Researcher: The target is a DUF559 domain-containing protein from Stieleria neptunia, with this sequence: MLRNRRCRNQKFRREYPIAPYTVDFCCVDLKLIVEVDGKQLQTDEGRQYDQRRDQYLAEQGYQVVRIPGYEALRNPAAVRHQIEHAIDALL

The starting binder is a nanobody, numbered sequentially along its chain: QVQLVESGGGLVQAGGSLRLSCAASERSFSNFGMGWFRQAPGKEREFVAAISRSGRRTDYADSVKGRFTISRDNNKNTISLQMNSLKPEDTAVYYCAALSLLNRWREESGYSHWGQGTQVTVSS

Predicted structure:
């Protein structure tokens, strides 16, 4: 779906830099980030890192949709719906 | 960094109304979706209502739908929760929160910053 860089006529860029971070996908026009989580450890340090990163991105005006990588592979229709819903919420 | 302060709580008789407000200190307030949660004594914090950053989309818990209305004023950096037809079951501490994960706005884990809460008590 995001491999075509378009969803709801919105262009997404891969591996987009928002220093000091790099995000998986970003619709620059809407400031919408889509993150596909891989096999992340569910540790206290990992959760604190994600929380700080999410807070920073929000302070810069970005909104984040976080998709488990497992769900992206198993249920792409549900993932597409989540992304479309997020885009609609920002328009 | 985001600071949220709720106000407008108090004691009200069943059937009455209250309007809660949440003021944000962050100048980028208009970039955040926002939500209200509540916690009654001895219970887990539960979702009440959410509003998108544009205000065009809202969502409500089934238990408050039709009675509560969430709104926002981006010029004043505030959100409000108009609570009508209040019931004793609505008694709780009400919290406003700033959304960080757009696809999880019904879940506590979707929110990064929380207010201190304001008490709402509905007497029979």
């Amino acid at each position: 779906m995001l491999r075509n860089r378009r969803c709801r006529n919105q262009k997404f860029r891969r591996e987009y830099p928002i220093a000091p971070y790099t995000v998986d996908f970003c619709c620059v026009d809407l400031k919408l980030i889509v993150e596909v989580d891989g096999k992340q450890l569910q540790t206290d340090e990992g959760r604190q890192y994600d929380q700080r990163r999410d807070q920073y991105l929000a302070e810069q005006g970005y909104q984040v949709v976080r998709i488990p990588g497992y769900e992206a592979l198993r249920n792409p229709a549900a993932v597409r719906h989540q992304i479309e819903h997020a885009i609609d919420a920002l328009l | 960094q985001v600071q949220l302060v709720e106000s407008g709580g108090g004691l009200v008789q069943a059937g009455g109304s209250l309007r809660l407000s949440c003021a944000a200190s962050e100048r980028s307030f208009s970039n955040f979706g926002m939500g209200w949660f509540r916690q009654a004594p001895g219970k887990e914090r539960e979702f009440v209502a959410a509003i998108s950053r544009s205000g065009r989309r809202t969502d409500y818990a089934d238990s408050v739908k039709g009675r509560f209305t969430i709104s926002r004023d981006n010029n004043k950096n505030t959100i409000s929760l108009q609570m009508n037809s209040l019931k004793p079951e609505d008694t709780a501490v009400y919290y406003c929160a700033a959304l960080s994960l757009l696809n999880r706005w019904r879940e506590e884990s979707g929110y990064s910053h929380w207010g201190q809460g304001t008490q709402v008590t509905v007497s029979s």

Modeller: All structures and outcomes here are computed by a structural model, so they are plausible but have not been measured.

Researcher: The binder's Ser112, in CDR3, only grazes the target's Gln51 and Gln55. Would Ser112Met tighten or loosen the grip?

Modeller: Neither, the model suggests. Methionine reaches the target's Ala58, apparently for little gain. The starting design remains the template, the best so far on which each variant is built.

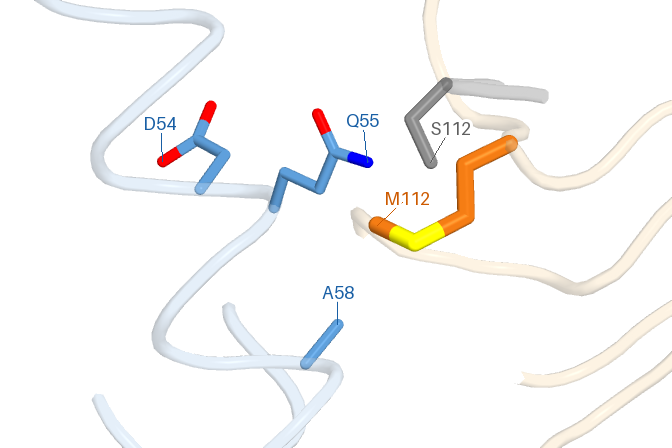
Ser112Met near the target's Asp54, Gln55 and Ala58, with the old side chain gray, the new one orange and target residues blue. Each close-up shows one of several predicted models, with close polar atoms joined by dashes; a bond that most other predictions lack is treated as absent in the text.

Researcher: Phe32 in CDR1 rests against the target's Ala58, and Ser100 in CDR3 against its Asp54. Would Phe32Trp/Ser100Arg be a stronger or weaker candidate?

Modeller: Neither; it is predicted to be equivalent, so the template stays. Trp32 still meets Ala58. Arg100 forms a salt bridge with Asp54 but sits near the target's Arg66, whose like charge may cancel the benefit.

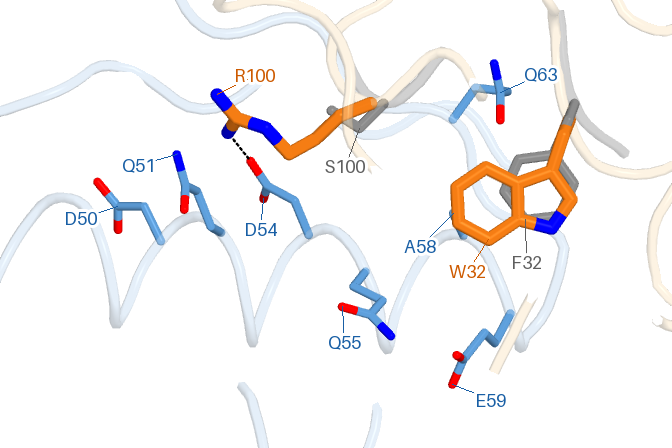
Phe32Trp/Ser100Arg with target residues including Asp54, Ala58 and Gln63.

Researcher: Next to Phe32, Gly33 just brushes the target's Gln63. After Phe32Met/Gly33Val, does the binder attach better?

Modeller: Yes, far better in the prediction, and this becomes the template. Met32 contacts the target's Ala58 and Gln63, while Val33 makes only glancing contacts. The binder's Asn31 and Arg53 leave the target's Gly61. Arg53 now hydrogen-bonds to the backbone of the target's Ala89 and Leu90, and Ser52 settles against Ala89. The pair may reseat CDR2 on that helix, though neither substitution can be credited alone.

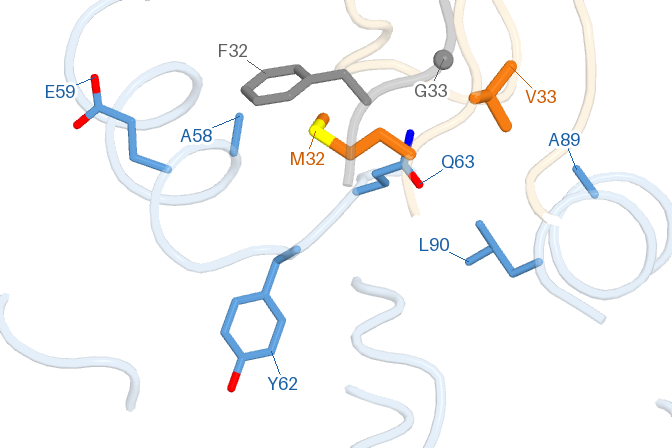
Phe32Met/Gly33Val with the target's Ala58, Gln63, Ala89 and Leu90.

Researcher: Arg53 also bonds to the backbone of the target's Leu30, and Ser54 to that of its Leu91. Leu101 in CDR3 lies against the target's Val64 and Arg66. With Arg53Leu/Ser54Asp/Leu101Phe, would the complex be more or less stable?

Modeller: Far less stable, by prediction, so the template stands. The model finds no convincing bound arrangement. Leucine cannot make arginine's side-chain hydrogen bonds, aspartate may be repelled by backbone oxygens, and phenylalanine may be too bulky, but these possibilities cannot be separated.

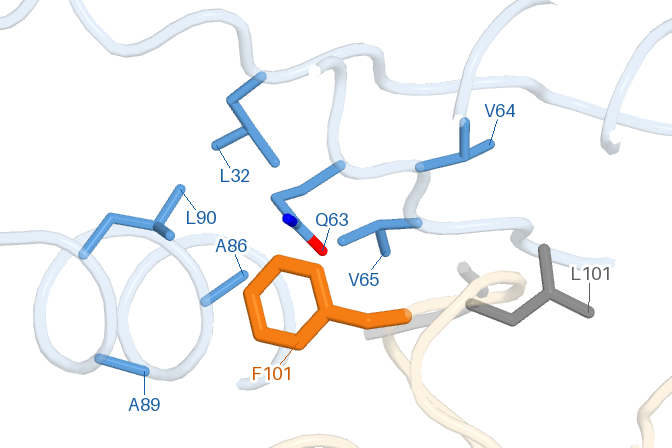
Leu101Phe with target residues including Gln63, Val64 and Val65.

Researcher: Would Leu101Ile alone, against the target's Val64 and Arg66, tighten or loosen the grip?

Modeller: It is expected to loosen it, and is dropped. Isoleucine keeps Arg66 but loses Val64. It branches closer to the backbone than leucine does, which probably fits this strand less well.

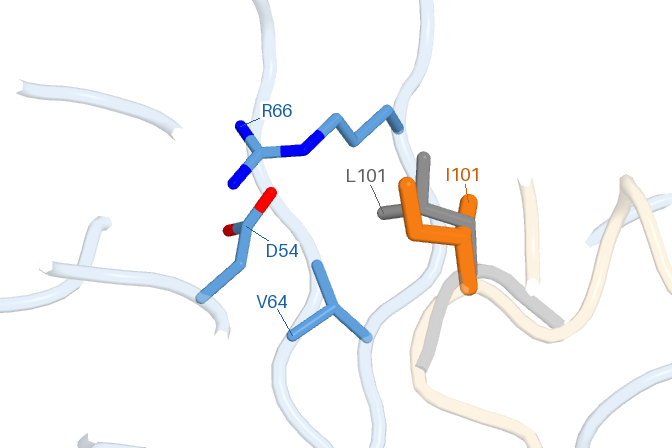
Leu101Ile beside the target's Asp54, Val64 and Arg66.

Researcher: Leu99 makes a backbone hydrogen bond to the target's Gln63. Leu102 pairs its backbone with the target's Val64 and nestles among Gln63, Val65, Ala86 and Leu90. Is Leu99Phe/Leu102Phe a stronger or weaker candidate?

Modeller: Much weaker, the prediction says, with no reliable placement on the target. The template stays. A ring at 102 may overfill the space between the target's strand and helix, although Phe99 could equally be responsible.

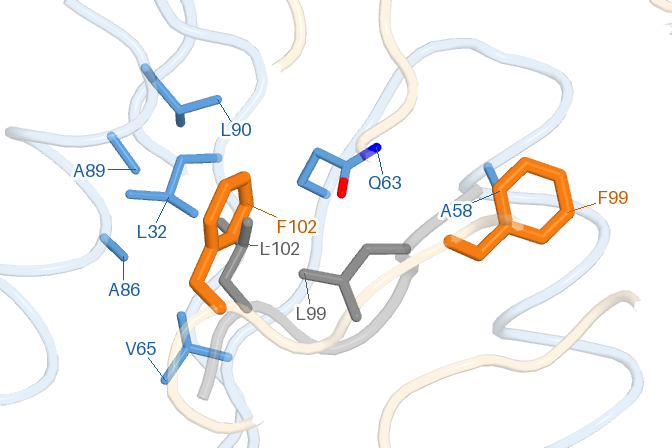
Leu99Phe/Leu102Phe with the target's Gln63, Val65, Ala86 and Leu90.

Researcher: Leu101 and Leu102 both lie along the target's strand around Val64. Does the binder attach better after Leu101Val/Leu102Tyr?

Modeller: No, it is predicted to attach far less well, and the model cannot settle on a complex. Valine may be too short, and tyrosine too large and polar for a mostly hydrophobic site. Both leucines stay.

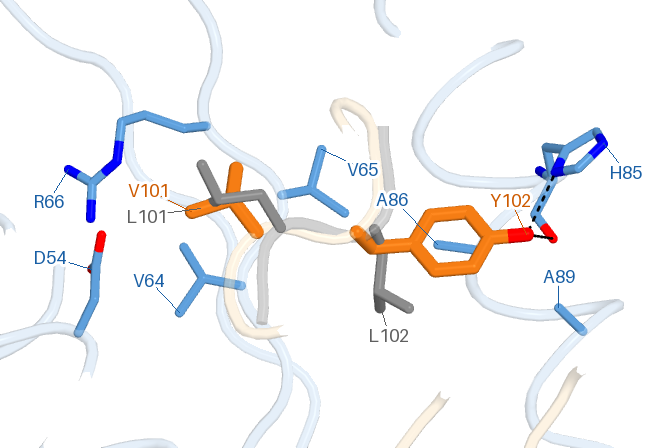
Leu101Val/Leu102Tyr with the target's Val64, Val65, Arg66 and Ala86.

Researcher: Arg56 in CDR2 hydrogen-bonds to the backbone of the target's Leu91. If it changes along with those leucines, as Arg56Trp/Leu101Ile/Leu102Ile, is the complex more or less stable?

Modeller: Less stable, as modelled, so the template is unchanged. Trp56 hardly reaches Leu91, and Ile101 again misses Val64. Ile102 keeps the backbone pairing but exchanges the target's Gln63 and Leu90 for Ala89. The binder's Met32 and Ser52 lose contacts too. Since Leu101Ile is unfavorable alone, the other substitutions' share is unclear.

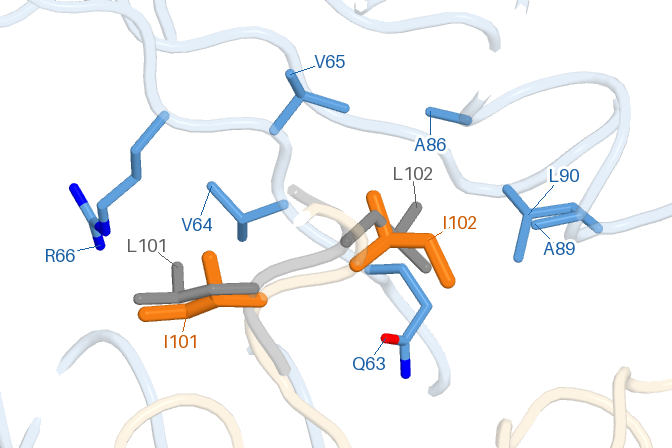
Leu101Ile/Leu102Ile with the target's Val64, Arg66, Ala86 and Leu90.

Researcher: Ser52 sits against the target's Ala89, and Leu101 against its Val64 and Arg66. Would Ser52Asn/Leu101Phe tighten or loosen the grip?

Modeller: Loosen it greatly, by prediction, leaving no trustworthy binding arrangement. The template holds. Either larger side chain could crowd the interface; Phe101 is a repeat suspect, but is not tested alone.

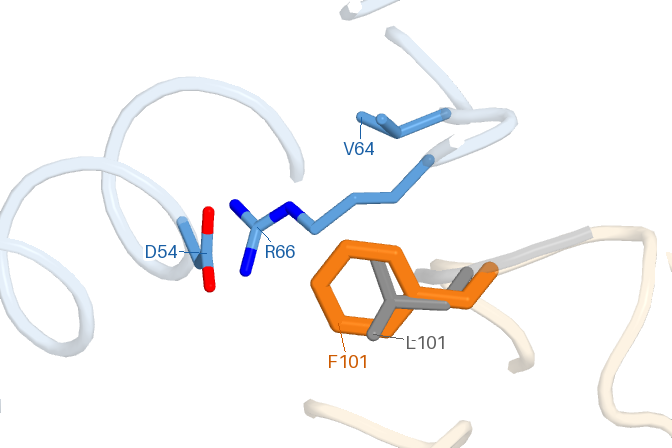
Leu101Phe beside the target's Asp54, Val64 and Arg66.

Researcher: Met32 touches the target's Ala58 and Gln63. With Leu101 also replaced at the strand, is Met32Gly/Leu101Tyr a stronger or weaker candidate?

Modeller: Weaker, the model indicates, so it is set aside. Tyr101 keeps the target's Val64 and Arg66 and adds a hydrogen bond to its Asp54, so a ring can fit here. Gly32 makes almost no contact, and the binder's His113 loses a hydrogen bond to the target's Glu59. Those losses may outweigh the new bond.

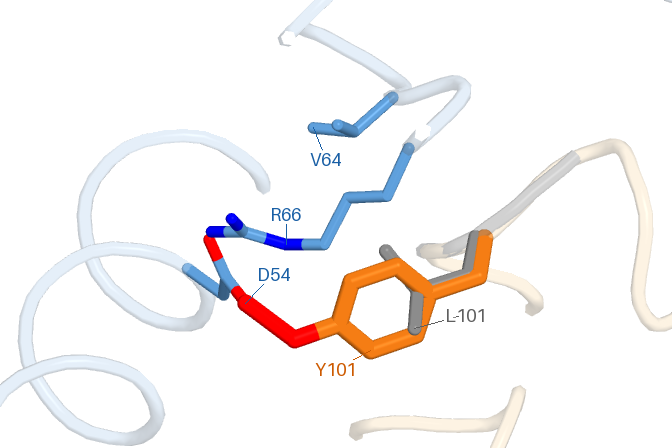
Leu101Tyr beside the target's Asp54, Val64 and Arg66.

Researcher: In the template, Ser100 pairs its backbone with the target's Val64. Does the binder attach better after Ser100Phe?

Modeller: Yes, it is predicted to attach better, and this becomes the template. Phe100 keeps the pairing and lays its ring against the target's Asp54, Leu57, Ala58 and Val64. Covering this largely nonpolar patch between helix and strand probably outweighs the binder's lost contacts, from Met32 to Ala58 and from His113 to Gln55.

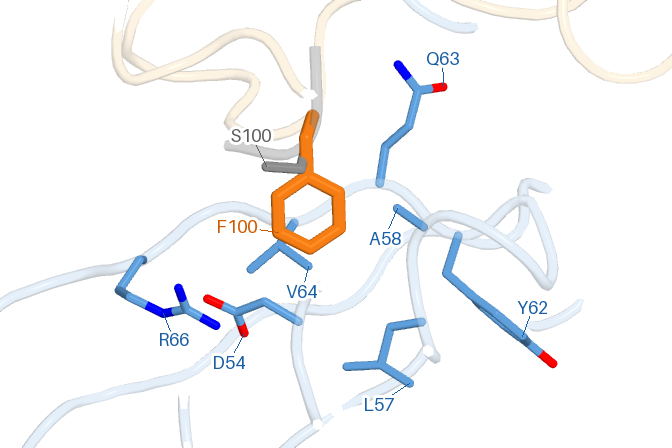
Ser100Phe with the target's Asp54, Leu57, Ala58 and Val64.

Researcher: Now Met32 touches the target's Gln63, Ser54 bonds to the backbone of its Leu91, and Ser112 skims its Ala58. Would Met32Phe/Ser54Tyr/Ser112Met make the complex more or less stable?

Modeller: More stable, in the prediction, and all three enter the template. The restored Phe32 keeps Gln63. Tyr54 lies against the target's Leu90 and Leu91, Met112 meets its Asp54 and Gln55, and the binder's Arg56 rests on Leu91. Extra buried surface may explain the gain, but no single substitution is isolated, and Ser112Met made little difference in the starting design.

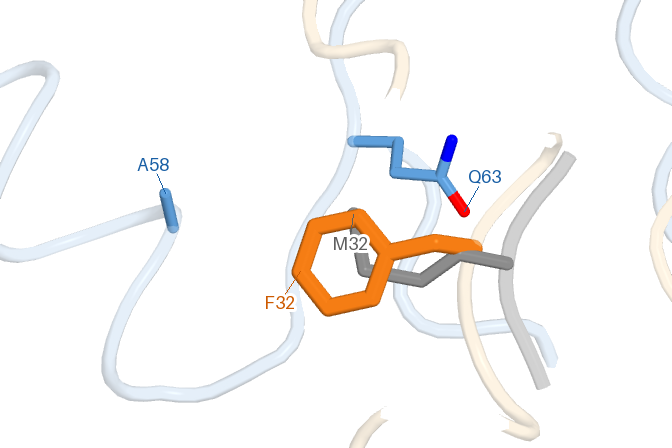
Met32Phe beside the target's Ala58 and Gln63.

Researcher: Ser52 still adjoins the target's Ala89. Would Ser52Ile tighten or loosen the grip?

Modeller: It is expected to loosen it sharply, so serine stays. Ile52 still touches Ala89, but the binder's Arg53 loses its backbone bond there, Tyr54 leaves the target's Leu90, and Arg57 loses its close fit against the target's Asp88. A bulkier side chain probably pushes CDR2 off the helix, which would also fit the Ser52Asn variant.

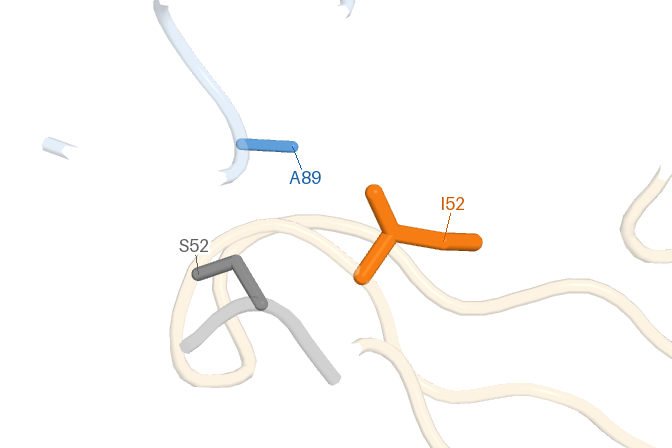
Ser52Ile beside the target's Ala89.

Researcher: Leu99 now makes only light contact with the target's Gln63. Is Leu99Phe alone a stronger or weaker candidate?

Modeller: Far weaker, as computed, and it is not kept. Phenylalanine likewise only grazes Gln63, and the binder's Asn103 even gains contact with the target's Gln82. The contacts do not explain this result.

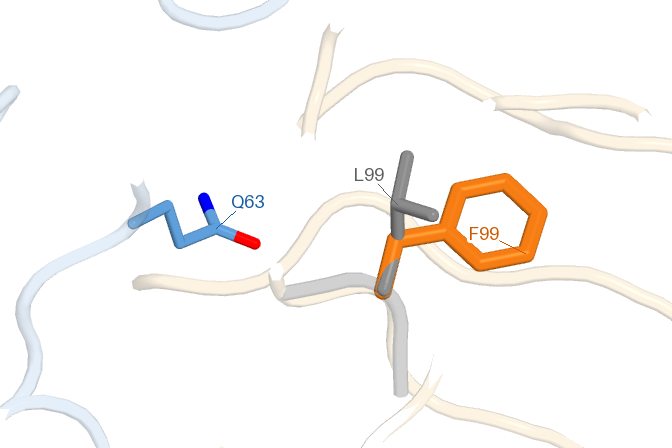
Leu99Phe beside the target's Gln63.

Researcher: Phe32 leans on the target's Gln63, and Arg56 on its Leu91. Does the binder attach better after Phe32Leu/Arg56Glu?

Modeller: No, far less well in the model, so the template stands. Leu32 keeps Gln63, but Glu56 has no lasting target contact, and the binder's Tyr54 loses Leu90. A negative charge may be unwelcome near the target's Asp88 and chain end, though Leu32 could contribute.

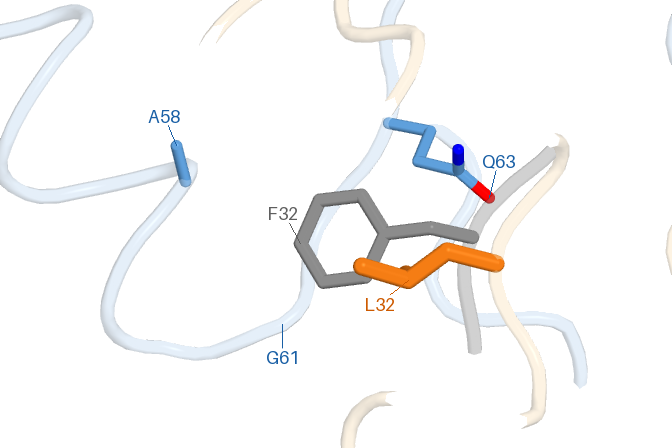
Phe32Leu with the target's Ala58, Gly61 and Gln63.

Researcher: Arg57 in CDR2 lies against the target's Asp88 and forms a salt bridge with it. Would Arg57Leu make the complex more or less stable?

Modeller: About equally stable, by prediction, and the template keeps arginine. Leucine gives up the salt bridge but touches both Asp88 and Ala89. Packing seems able to replace the charge pair here.

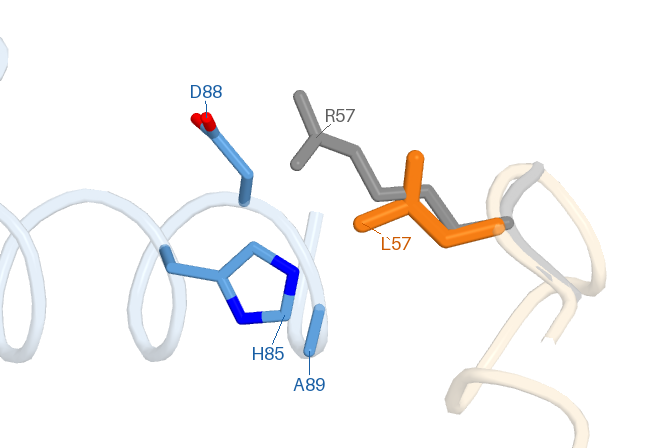
Arg57Leu with the target's His85, Asp88 and Ala89.

Researcher: Tyr54 covers the target's Leu90 and Leu91, while Leu102 meets its Gln63, Ala86 and Leu90 and pairs with Val64. Would Tyr54Trp/Leu102Met tighten or loosen the grip?

Modeller: Neither, the prediction suggests, so the template stays. Trp54 touches Leu91 and hydrogen-bonds to the backbone of Leu90, while the binder's Arg56 loses Leu91. Met102 preserves leucine's contacts, probably because it is flexible and similar in size.

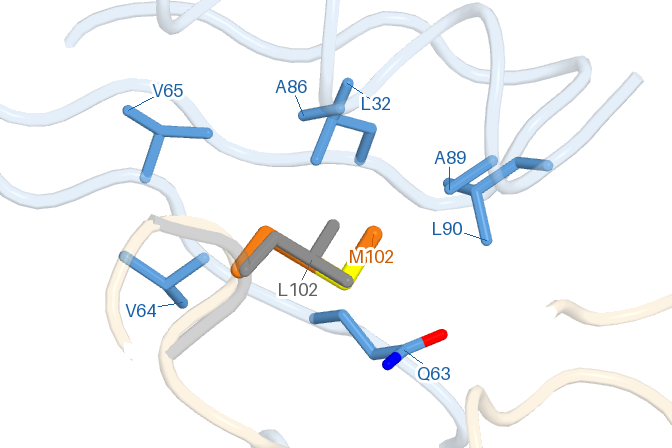
Leu102Met with the target's Gln63, Val64, Ala86 and Leu90.

Researcher: Which design is best overall, and what does this target want from a binder?

Modeller: The best carries Gly33Val/Ser54Tyr/Ser100Phe/Ser112Met, with Phe32 restored. It is predicted to bind far better than the start, with a confidently modelled interface. Its sequence is: QVQLVESGGGLVQAGGSLRLSCAASERSFSNFVMGWFRQAPGKEREFVAAISRYGRRTDYADSVKGRFTISRDNNKNTISLQMNSLKPEDTAVYYCAALFLLNRWREESGYMHWGQGTQVTVSS

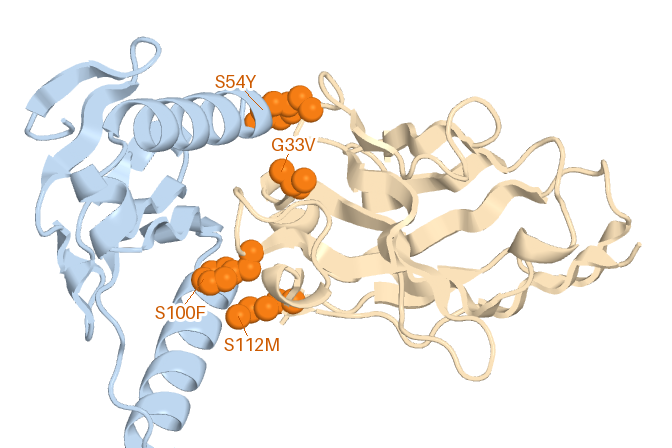
The whole final complex, with the target pale blue, the binder pale orange and side chains that differ from the start as orange spheres.

Modeller: The predictions favor a CDR3 that pairs its backbone with the target's strand at Val64 and places hydrophobic side chains along it. That means phenylalanine at binder position 100 for the target's Leu57 and Ala58 patch, leucine at 101, and leucine or perhaps methionine at 102, facing the target's Ala86 and Leu90. The binder's Asn103 adds hydrogen bonds to the target's Gln82 and Arg66 backbone.

Against the target's last helix, they favor a small residue at binder position 52, arginine at 53 for hydrogen bonding, and an aromatic at 54. Position 57 accepts arginine or leucine. Val33, Tyr54 and Met112 belong to the favored design, but each entered alongside other substitutions.

They disfavor isoleucine at 52 or 101 and phenylalanine at 99. Acidic residues at 54 or 56, glycine at 32 and rings at 102 also look risky, though that evidence comes only from combined substitutions.